# A nanobody against a DUF86 domain-containing protein

The target was a DUF86 domain-containing protein from an unclassified Hoeflea.

Target sequence: MIDDPYLADMMKSMLAWCEKAETIASYQQLDSFRVDEIRQLALAKVVEQIGETAGRMLERWPDWVKANQQLRLIDAYAMRNRLVHGYDRIDLEILFYTARETVPQLAAQLRTILGGFDDKS

Starting nanobody, numbered sequentially like the target: QVQLVESGGGLVQAGGSLRLSCAASGSTSYIVEMGWYRQAPGKQREVVATSGGWDFKEYADSVKGRFTISRDNDKNTVDLQMNNLKPEDTADYYCRAIALDEGLKEYDYWGQGTQVTVSS

The two are predicted to dock like this:
């Protein structure tokens, strides 16, 4: 399953979304983010897409996802649900922290797994 | 199904503290969020604090700095530490959990509630 090209493509797609989130947030402070509505919308869309991709992985490769719980893909999907269906507006602090801390950790984990495909015997 | 069991409510003097606890048990659902809601007499139920995906925490403005939510994903428990309690914190407090089934459908579960009374 680790050599599944569709799974690898899905992980590359998720990593691309993660890199967009990092770029959007990379030079922002929370105070400047609070007044930048364009960045707020862009970041919300990107985080939503990370979660959407996680949902597709959960549906198509459930055993692989169980073997890779360190990625916390269930949490990514849950965040997408908050952004799409939320009872309340998402707190801008939560969105900012997601982009500055949580998403970079996911991106690093995806890079490690994708680099491991090259090391296989 | 998920079952929620709450504990820790009671009567306390203003300025005091209480710790609410909630444990989720039941079927194989994956719990993605747990939280505390409250309903005072004559008022609508309102969110107090939640702990969602990636352990993000949210608090109602009225409780920030006084209440702390903590969640243990391994035990499927959520606690609410309530400090510096005020008479306006008097309410029935309800545990809520959001879970996903195998098809990624979300389900809401609610506890039976625990009463918190803060006397002046």
């Amino acid at each position: 399953m680790i050599d599944d090209p569709y799974l690898a493509d899905m992980m590359k797609s998720m990593l691309a979304w993660c890199e967009k989130a990092e770029t959007i947030a990379s030079y922002q402070q929370l105070d400047s983010f609070r007044v930048d509505e364009i960045r707020q919308l862009a970041l919300a869309k990107v985080v939503e897409q990370i979660g959407e991709t996680a949902g597709r992985m959960l549906e198509r490769w459930p055993d692989w996802v169980k073997a890779n719980q360190q990625l916390r893909l269930i949490d990514a999907y849950a965040m997408r649900n908050r952004l799409v269906h939320g009872y309340d507006r998402i707190d801008l602090e939560i969105l900012f922290y997601t982009a500055r801390e949580t998403v970079p950790q996911l991106a690093a984990q995806l890079r490690t797994i994708l680099g491991g495909f090259d090391d296989k015997s | 199904q998920v079952q929620l069991v709450e504990s820790g409510g009671g009567l306390v003097q203003a300025g005091g503290s209480l710790r609410l606890s909630c444990a989720a048990s039941g079927s194989t659902s994956y719990i993605v969020e747990m939280g505390w809601y409250r309903q005072a007499p004559g008022k609508q139920r309102e969110v107090v604090a939640t702990s969602g995906g990636w352990d993000f925490k949210e608090y109602a403005d009225s409780v920030k700095g006084r209440f702390t939510i903590s969640r243990d994903n391994d035990k499927n428990t959520v606690d609410l530490q309530m400090n510096n309690l005020k008479p306006e914190d008097t309410a029935d407090y309800y545990c809520r959990a959001i879970a996903l089934d195998e098809g990624l459908k979300e389900y809401d579960y609610w506890g039976q509630g625990t009463q918190v009374t803060v006397s002046s």

All structures and binding effects here are model predictions, and experiments might show otherwise.

## The bases of CDR3 and CDR1

The first variant carried I98→V in the nanobody's CDR3, where isoleucine made no lasting contact with the target. With this mutation, the binder was predicted to bind just as before. Valine made no lasting contact either, so the missing methyl group probably mattered little. The starting design remained the parent sequence.

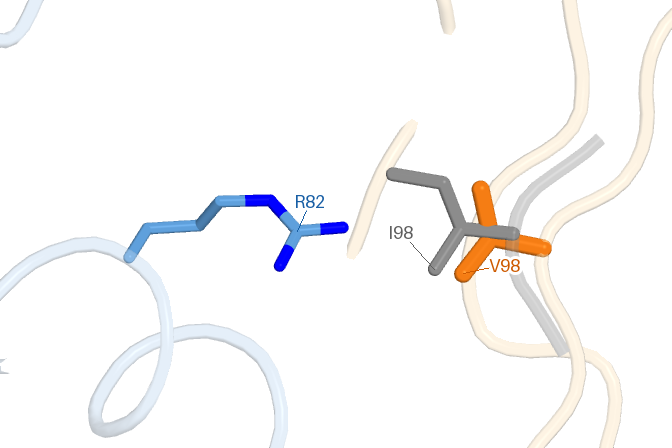
Close-up of I98→V near target R82, with the old side chain gray, the new one orange and target residues blue. Only one of the repeated predictions is pictured each time, with dashes for its possible hydrogen bonds; the text follows the consensus of the predictions, so the two can differ.

Y30→K replaced a CDR1 tyrosine that rested against target I74. In the prediction, variant and parent sequence bound about equally, and the parent was retained. Lysine also lay against I74, its methylene chain perhaps standing in for the ring.

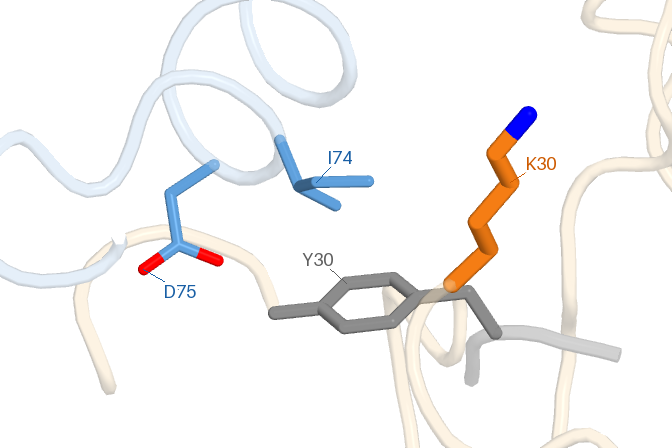
Close-up of Y30→K with target I74 and D75.

R96→L removed a charge at the base of CDR3, from a residue with no persistent target contact. Computed binding was on par with that of the parent sequence, which stayed in place. Leucine likewise failed to engage the target, the likely reason for this indifference.

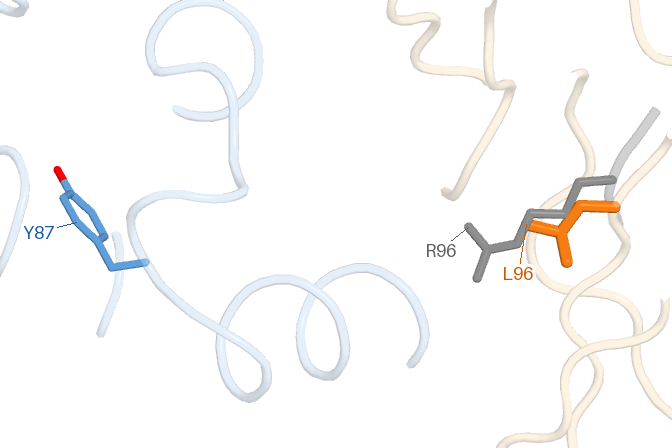
Close-up of R96→L with target Y87.

## The surfaces around target Y77 and R72

The next variant combined S29→V, at a CDR1 position without stable target contact, with E106→F in CDR3, where glutamate touched and hydrogen-bonded to target N81. Engineered into the parent sequence, the pair tightened predicted binding, and this variant became the new parent.

V29 still made no stable contact, but F106 lay across target Y77, A78 and N81. Binder L104 gained a backbone hydrogen bond to target Y77 while leaving G55, and binder F56 exchanged target T98 for R82. Covering a largely nonpolar helical patch with a ring plausibly outweighed the lost hydrogen bond to N81, although neither mutation was tested alone.

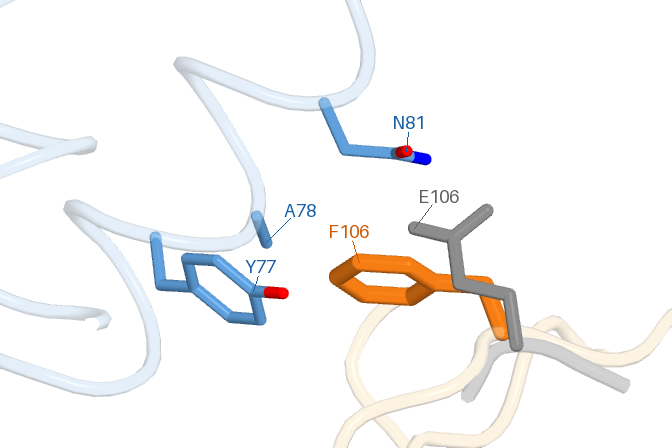
Close-up of E106→F with target Y77, A78 and N81.

D55→W replaced a CDR2 aspartate that formed a salt bridge with target R72, while F106→Y added a hydroxyl to the ring covering target Y77, A78 and N81. With these mutations, the binder was expected to bind far less avidly, and both were discarded. No reliable docked arrangement emerged, so contacts could not explain the loss or assign it to either site.

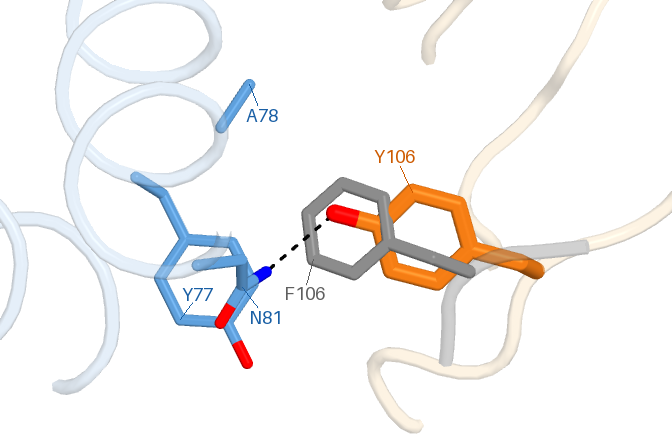
Close-up of F106→Y with target Y77, A78 and N81.

D55→I and F106→V put branched aliphatic side chains in place of the same salt bridge and ring. Against the parent sequence, the variant was predicted to bind much more weakly and was dropped. Its placement on the target was again uncertain. Giving up a charge pair and a broad nonpolar contact together may have been too costly.

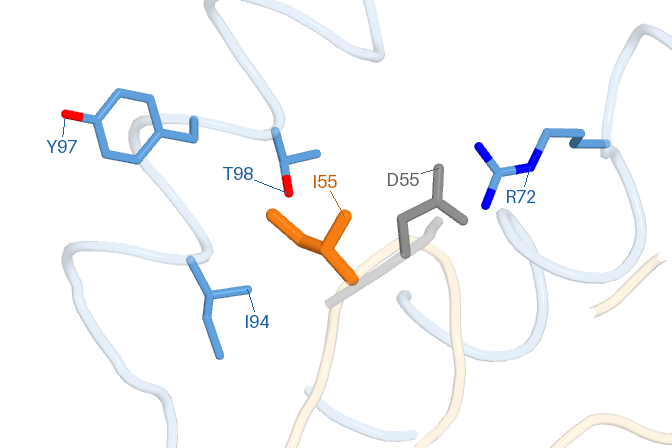
Close-up of D55→I with target R72, I94, Y97 and T98.

D55→F again replaced the partner of target R72, this time alongside L100→Y in CDR3, where leucine leaned on target Y77. Modelled binding was level with that of the parent sequence, and neither mutation was kept.

F55 only grazed target R72 and T102, while Y100 met target L58 and I74. Binder Y30 gained contact with target D75, but binder W54 lost its backbone hydrogen bond to that residue, and binder V32 left target A78. A potentially repulsive approach of binder E58 to target D91 also disappeared. Gains may have offset losses, but the salt bridge was evidently dispensable in this combination.

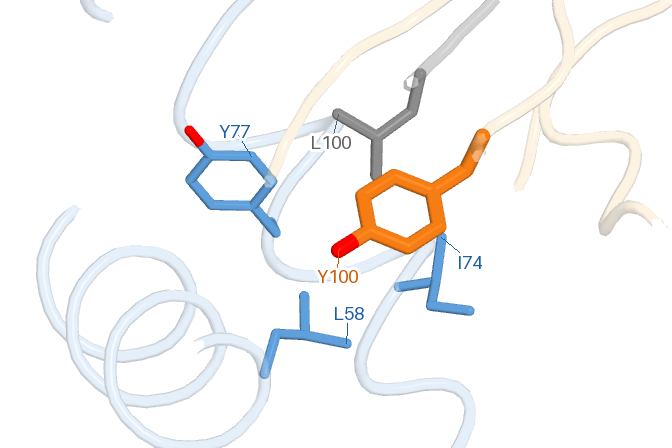
Close-up of L100→Y with target L58, I74 and Y77.

## CDR2 and its neighbors along the D75–R82 helix

G53→P altered a CDR2 glycine that only brushed target D75. Introduced into the parent sequence, it strengthened predicted binding and was carried forward. Proline fitted against target D75, A78 and M79, and binder F56 moved from target R82 onto Y97 and T98. The compact ring probably filled space that glycine had left empty, and it may also have stiffened the loop in a suitable shape.

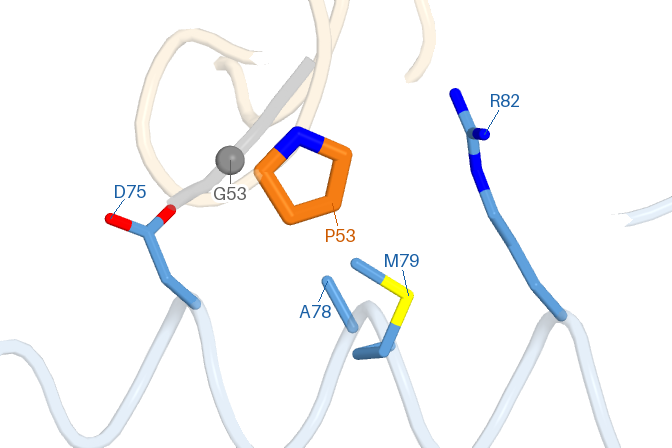
Close-up of G53→P with target D75, A78, M79 and R82.

E58→I replaced a CDR2 glutamate that formed a salt bridge with target R82 and touched I94, but also sat near the negatively charged D91. With isoleucine, the binder was expected to bind much as before, so the parent sequence stood. Only the I94 contact remained, suggesting that the lost attraction and the relieved repulsion roughly cancelled.

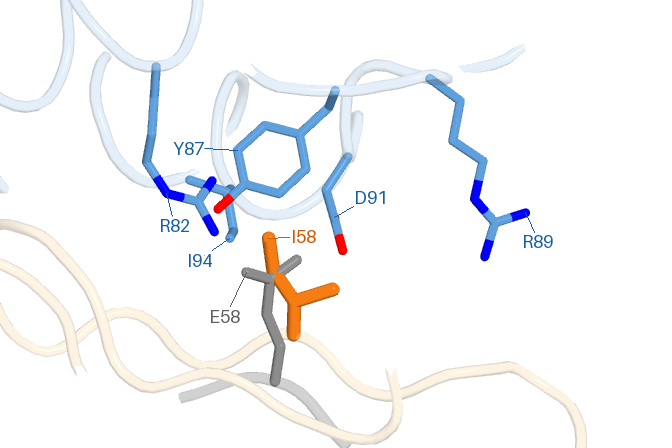
Close-up of E58→I with target R82, Y87, R89, D91 and I94.

V32→T changed a CDR1 residue touching target A78. It came with W54→L in CDR2, where tryptophan spanned target R72, D75, A76, M79, T98 and T102 and made a backbone hydrogen bond to D75. The variant was computed to bind more weakly than the parent sequence and was set aside.

T32 still touched A78. Leucine kept the hydrogen bond but no longer reached A76 or T98, and the salt bridge between binder D55 and target R72 vanished. The smaller side chain probably underfilled this broad site, though threonine's polarity could have contributed.

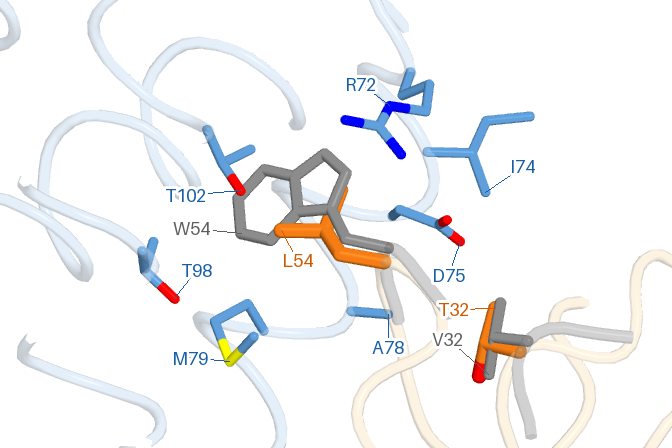
Close-up of W54→L and V32→T with target R72, I74, D75, A78, M79, T98 and T102.

P53→H replaced the proline seated on target D75, A78 and M79, while L100→M replaced the leucine beside target Y77. Predicted binding was far worse than that of the parent sequence, and the pair was rejected.

Histidine lost A78, and binder F56 lost target M79. Methionine, however, kept Y77 and added target I74, and binder L104 regained target G55. These modest shifts hardly explained so large a decline. Losing proline's fit and backbone restraint was a plausible cause, but an unproven one.

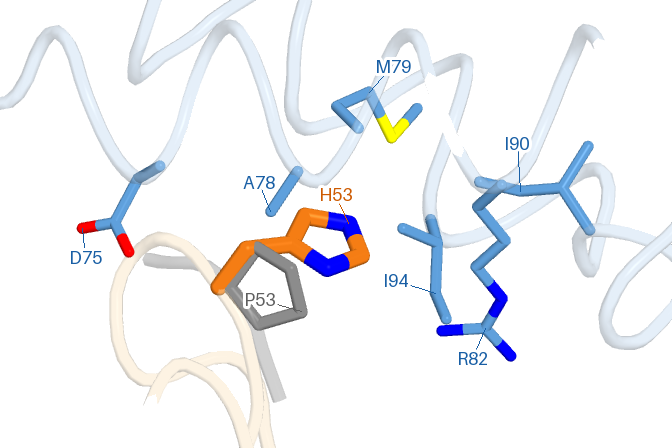
Close-up of P53→H with target D75, A78, M79, R82, I90 and I94.

L100→K and F106→L changed the CDR3 residues lying against target Y77, the phenylalanine also covering A78 and N81. Built into the parent sequence, they loosened predicted binding and were not retained.

K100 shifted to target L58 and I74, and L106 reached only A78. Binder Y30 gained a hydrogen bond to target D75 and binder V32 met target I74, apparently without making up the difference. Reduced coverage of Y77 and N81, or a charge beside nonpolar residues, may have been responsible.

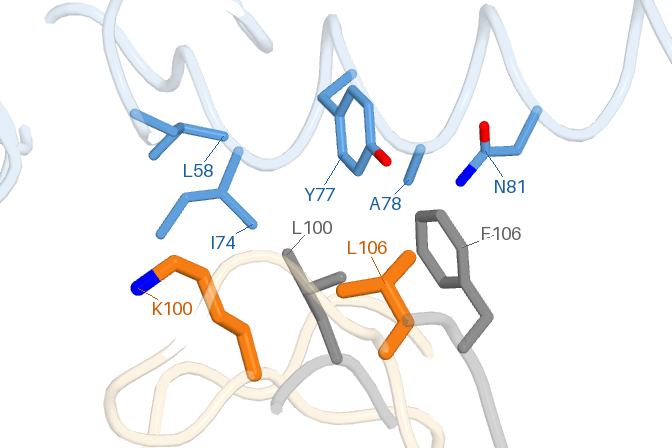
Close-up of F106→L and L100→K with target L58, I74, Y77, A78 and N81.

## The flanks of the site, at target R82, R72 and T98

G52→L added a side chain in CDR2, where glycine scarcely reached target R82. With this mutation, the binder was predicted to bind more avidly, and the variant became the parent sequence. Leucine rested against R82, and binder E33, already salt-bridged to that arginine, now also fitted closely against it. Binder L104 lost side-chain contact with target Y77. Leucine probably covered the arginine's nonpolar stem and may have sheltered the charge pair.

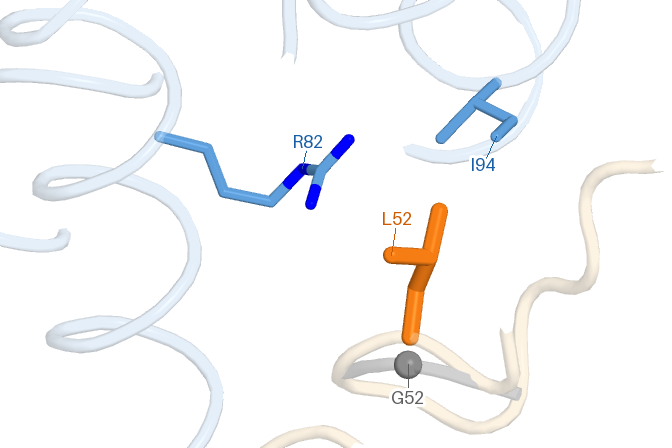
Close-up of G52→L with target R82 and I94.

D55→W returned in place of the salt bridge to target R72, now with F106→A, which removed the ring from target Y77, A78 and N81. Compared with the parent sequence, the variant bound more weakly in the model and was dropped.

W55 lay against R72, whereas A106 made no sustained contact. Binder L100 gained target I74, and binder L104 gained target G55 and Y77. Every variant that replaced F106 had fared worse in prediction, which suggested that this ring mattered, although each carried a second mutation.

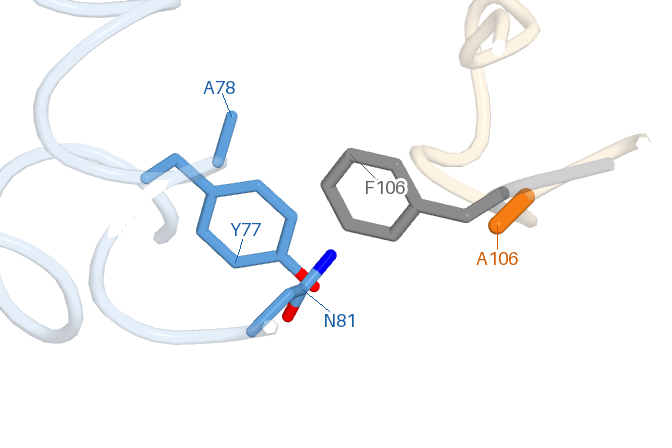
Close-up of F106→A with target Y77, A78 and N81.

F56→W enlarged a CDR2 ring that contacted target I94, Y97 and T98. Predicted binding matched that of the parent sequence, which was kept. Tryptophan preserved those contacts and hydrogen-bonded to T98, but binder W54 lost its backbone hydrogen bond to target D75, so one bond may simply have replaced another.

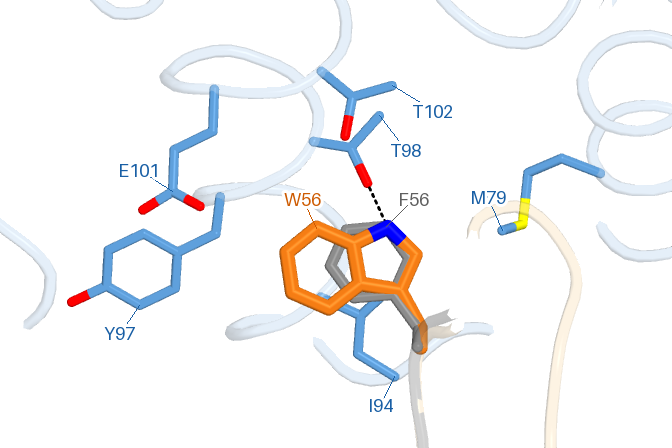
Close-up of F56→W with target M79, I94, Y97, T98, E101 and T102.

## The interface as a whole

The best design carried S29→V, G52→L, G53→P and E106→F. It was predicted to bind far better than the starting nanobody, with a confidently modelled interface.

Final sequence: QVQLVESGGGLVQAGGSLRLSCAASGSTVYIVEMGWYRQAPGKQREVVATSLPWDFKEYADSVKGRFTISRDNDKNTVDLQMNNLKPEDTADYYCRAIALDEGLKFYDYWGQGTQVTVSS

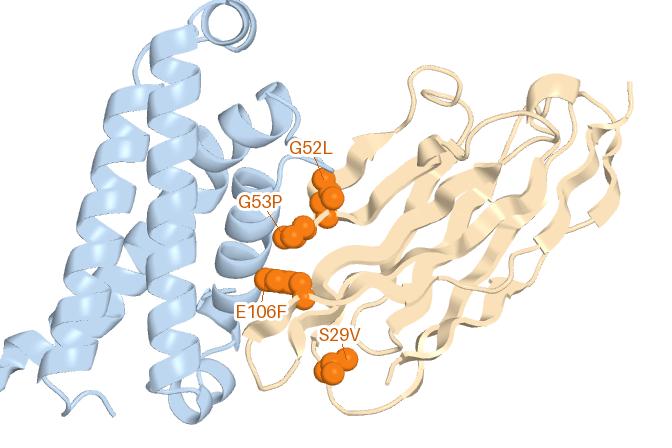
The whole final complex, with the target pale blue, the binder pale orange and side chains that differ from the start as orange spheres.

The predictions favored close, largely nonpolar coverage of the target helix running from I74 to R82. In the binder's CDR2, that meant leucine at 52 against target R82, compact proline at 53 over target D75, A78 and M79, and probably a large aromatic at 54 reaching from target R72 to T102. Either phenylalanine or tryptophan suited position 56, facing target I94, Y97 and T98. In CDR3, phenylalanine was the favored residue at 106 over target Y77, A78 and N81, flanked by L100 on target Y77 and L104 on target L58 and E59.

Binder E33 kept its salt bridge to target R82, whereas those from binder D55 and E58 could be surrendered in some variants without predicted cost. Binder positions 30, 96 and 98 tolerated the replacements tried. The changes to avoid, on the evidence of paired mutations only, were shrinking W54, replacing P53 with histidine, and exchanging F106 for a smaller side chain or even tyrosine.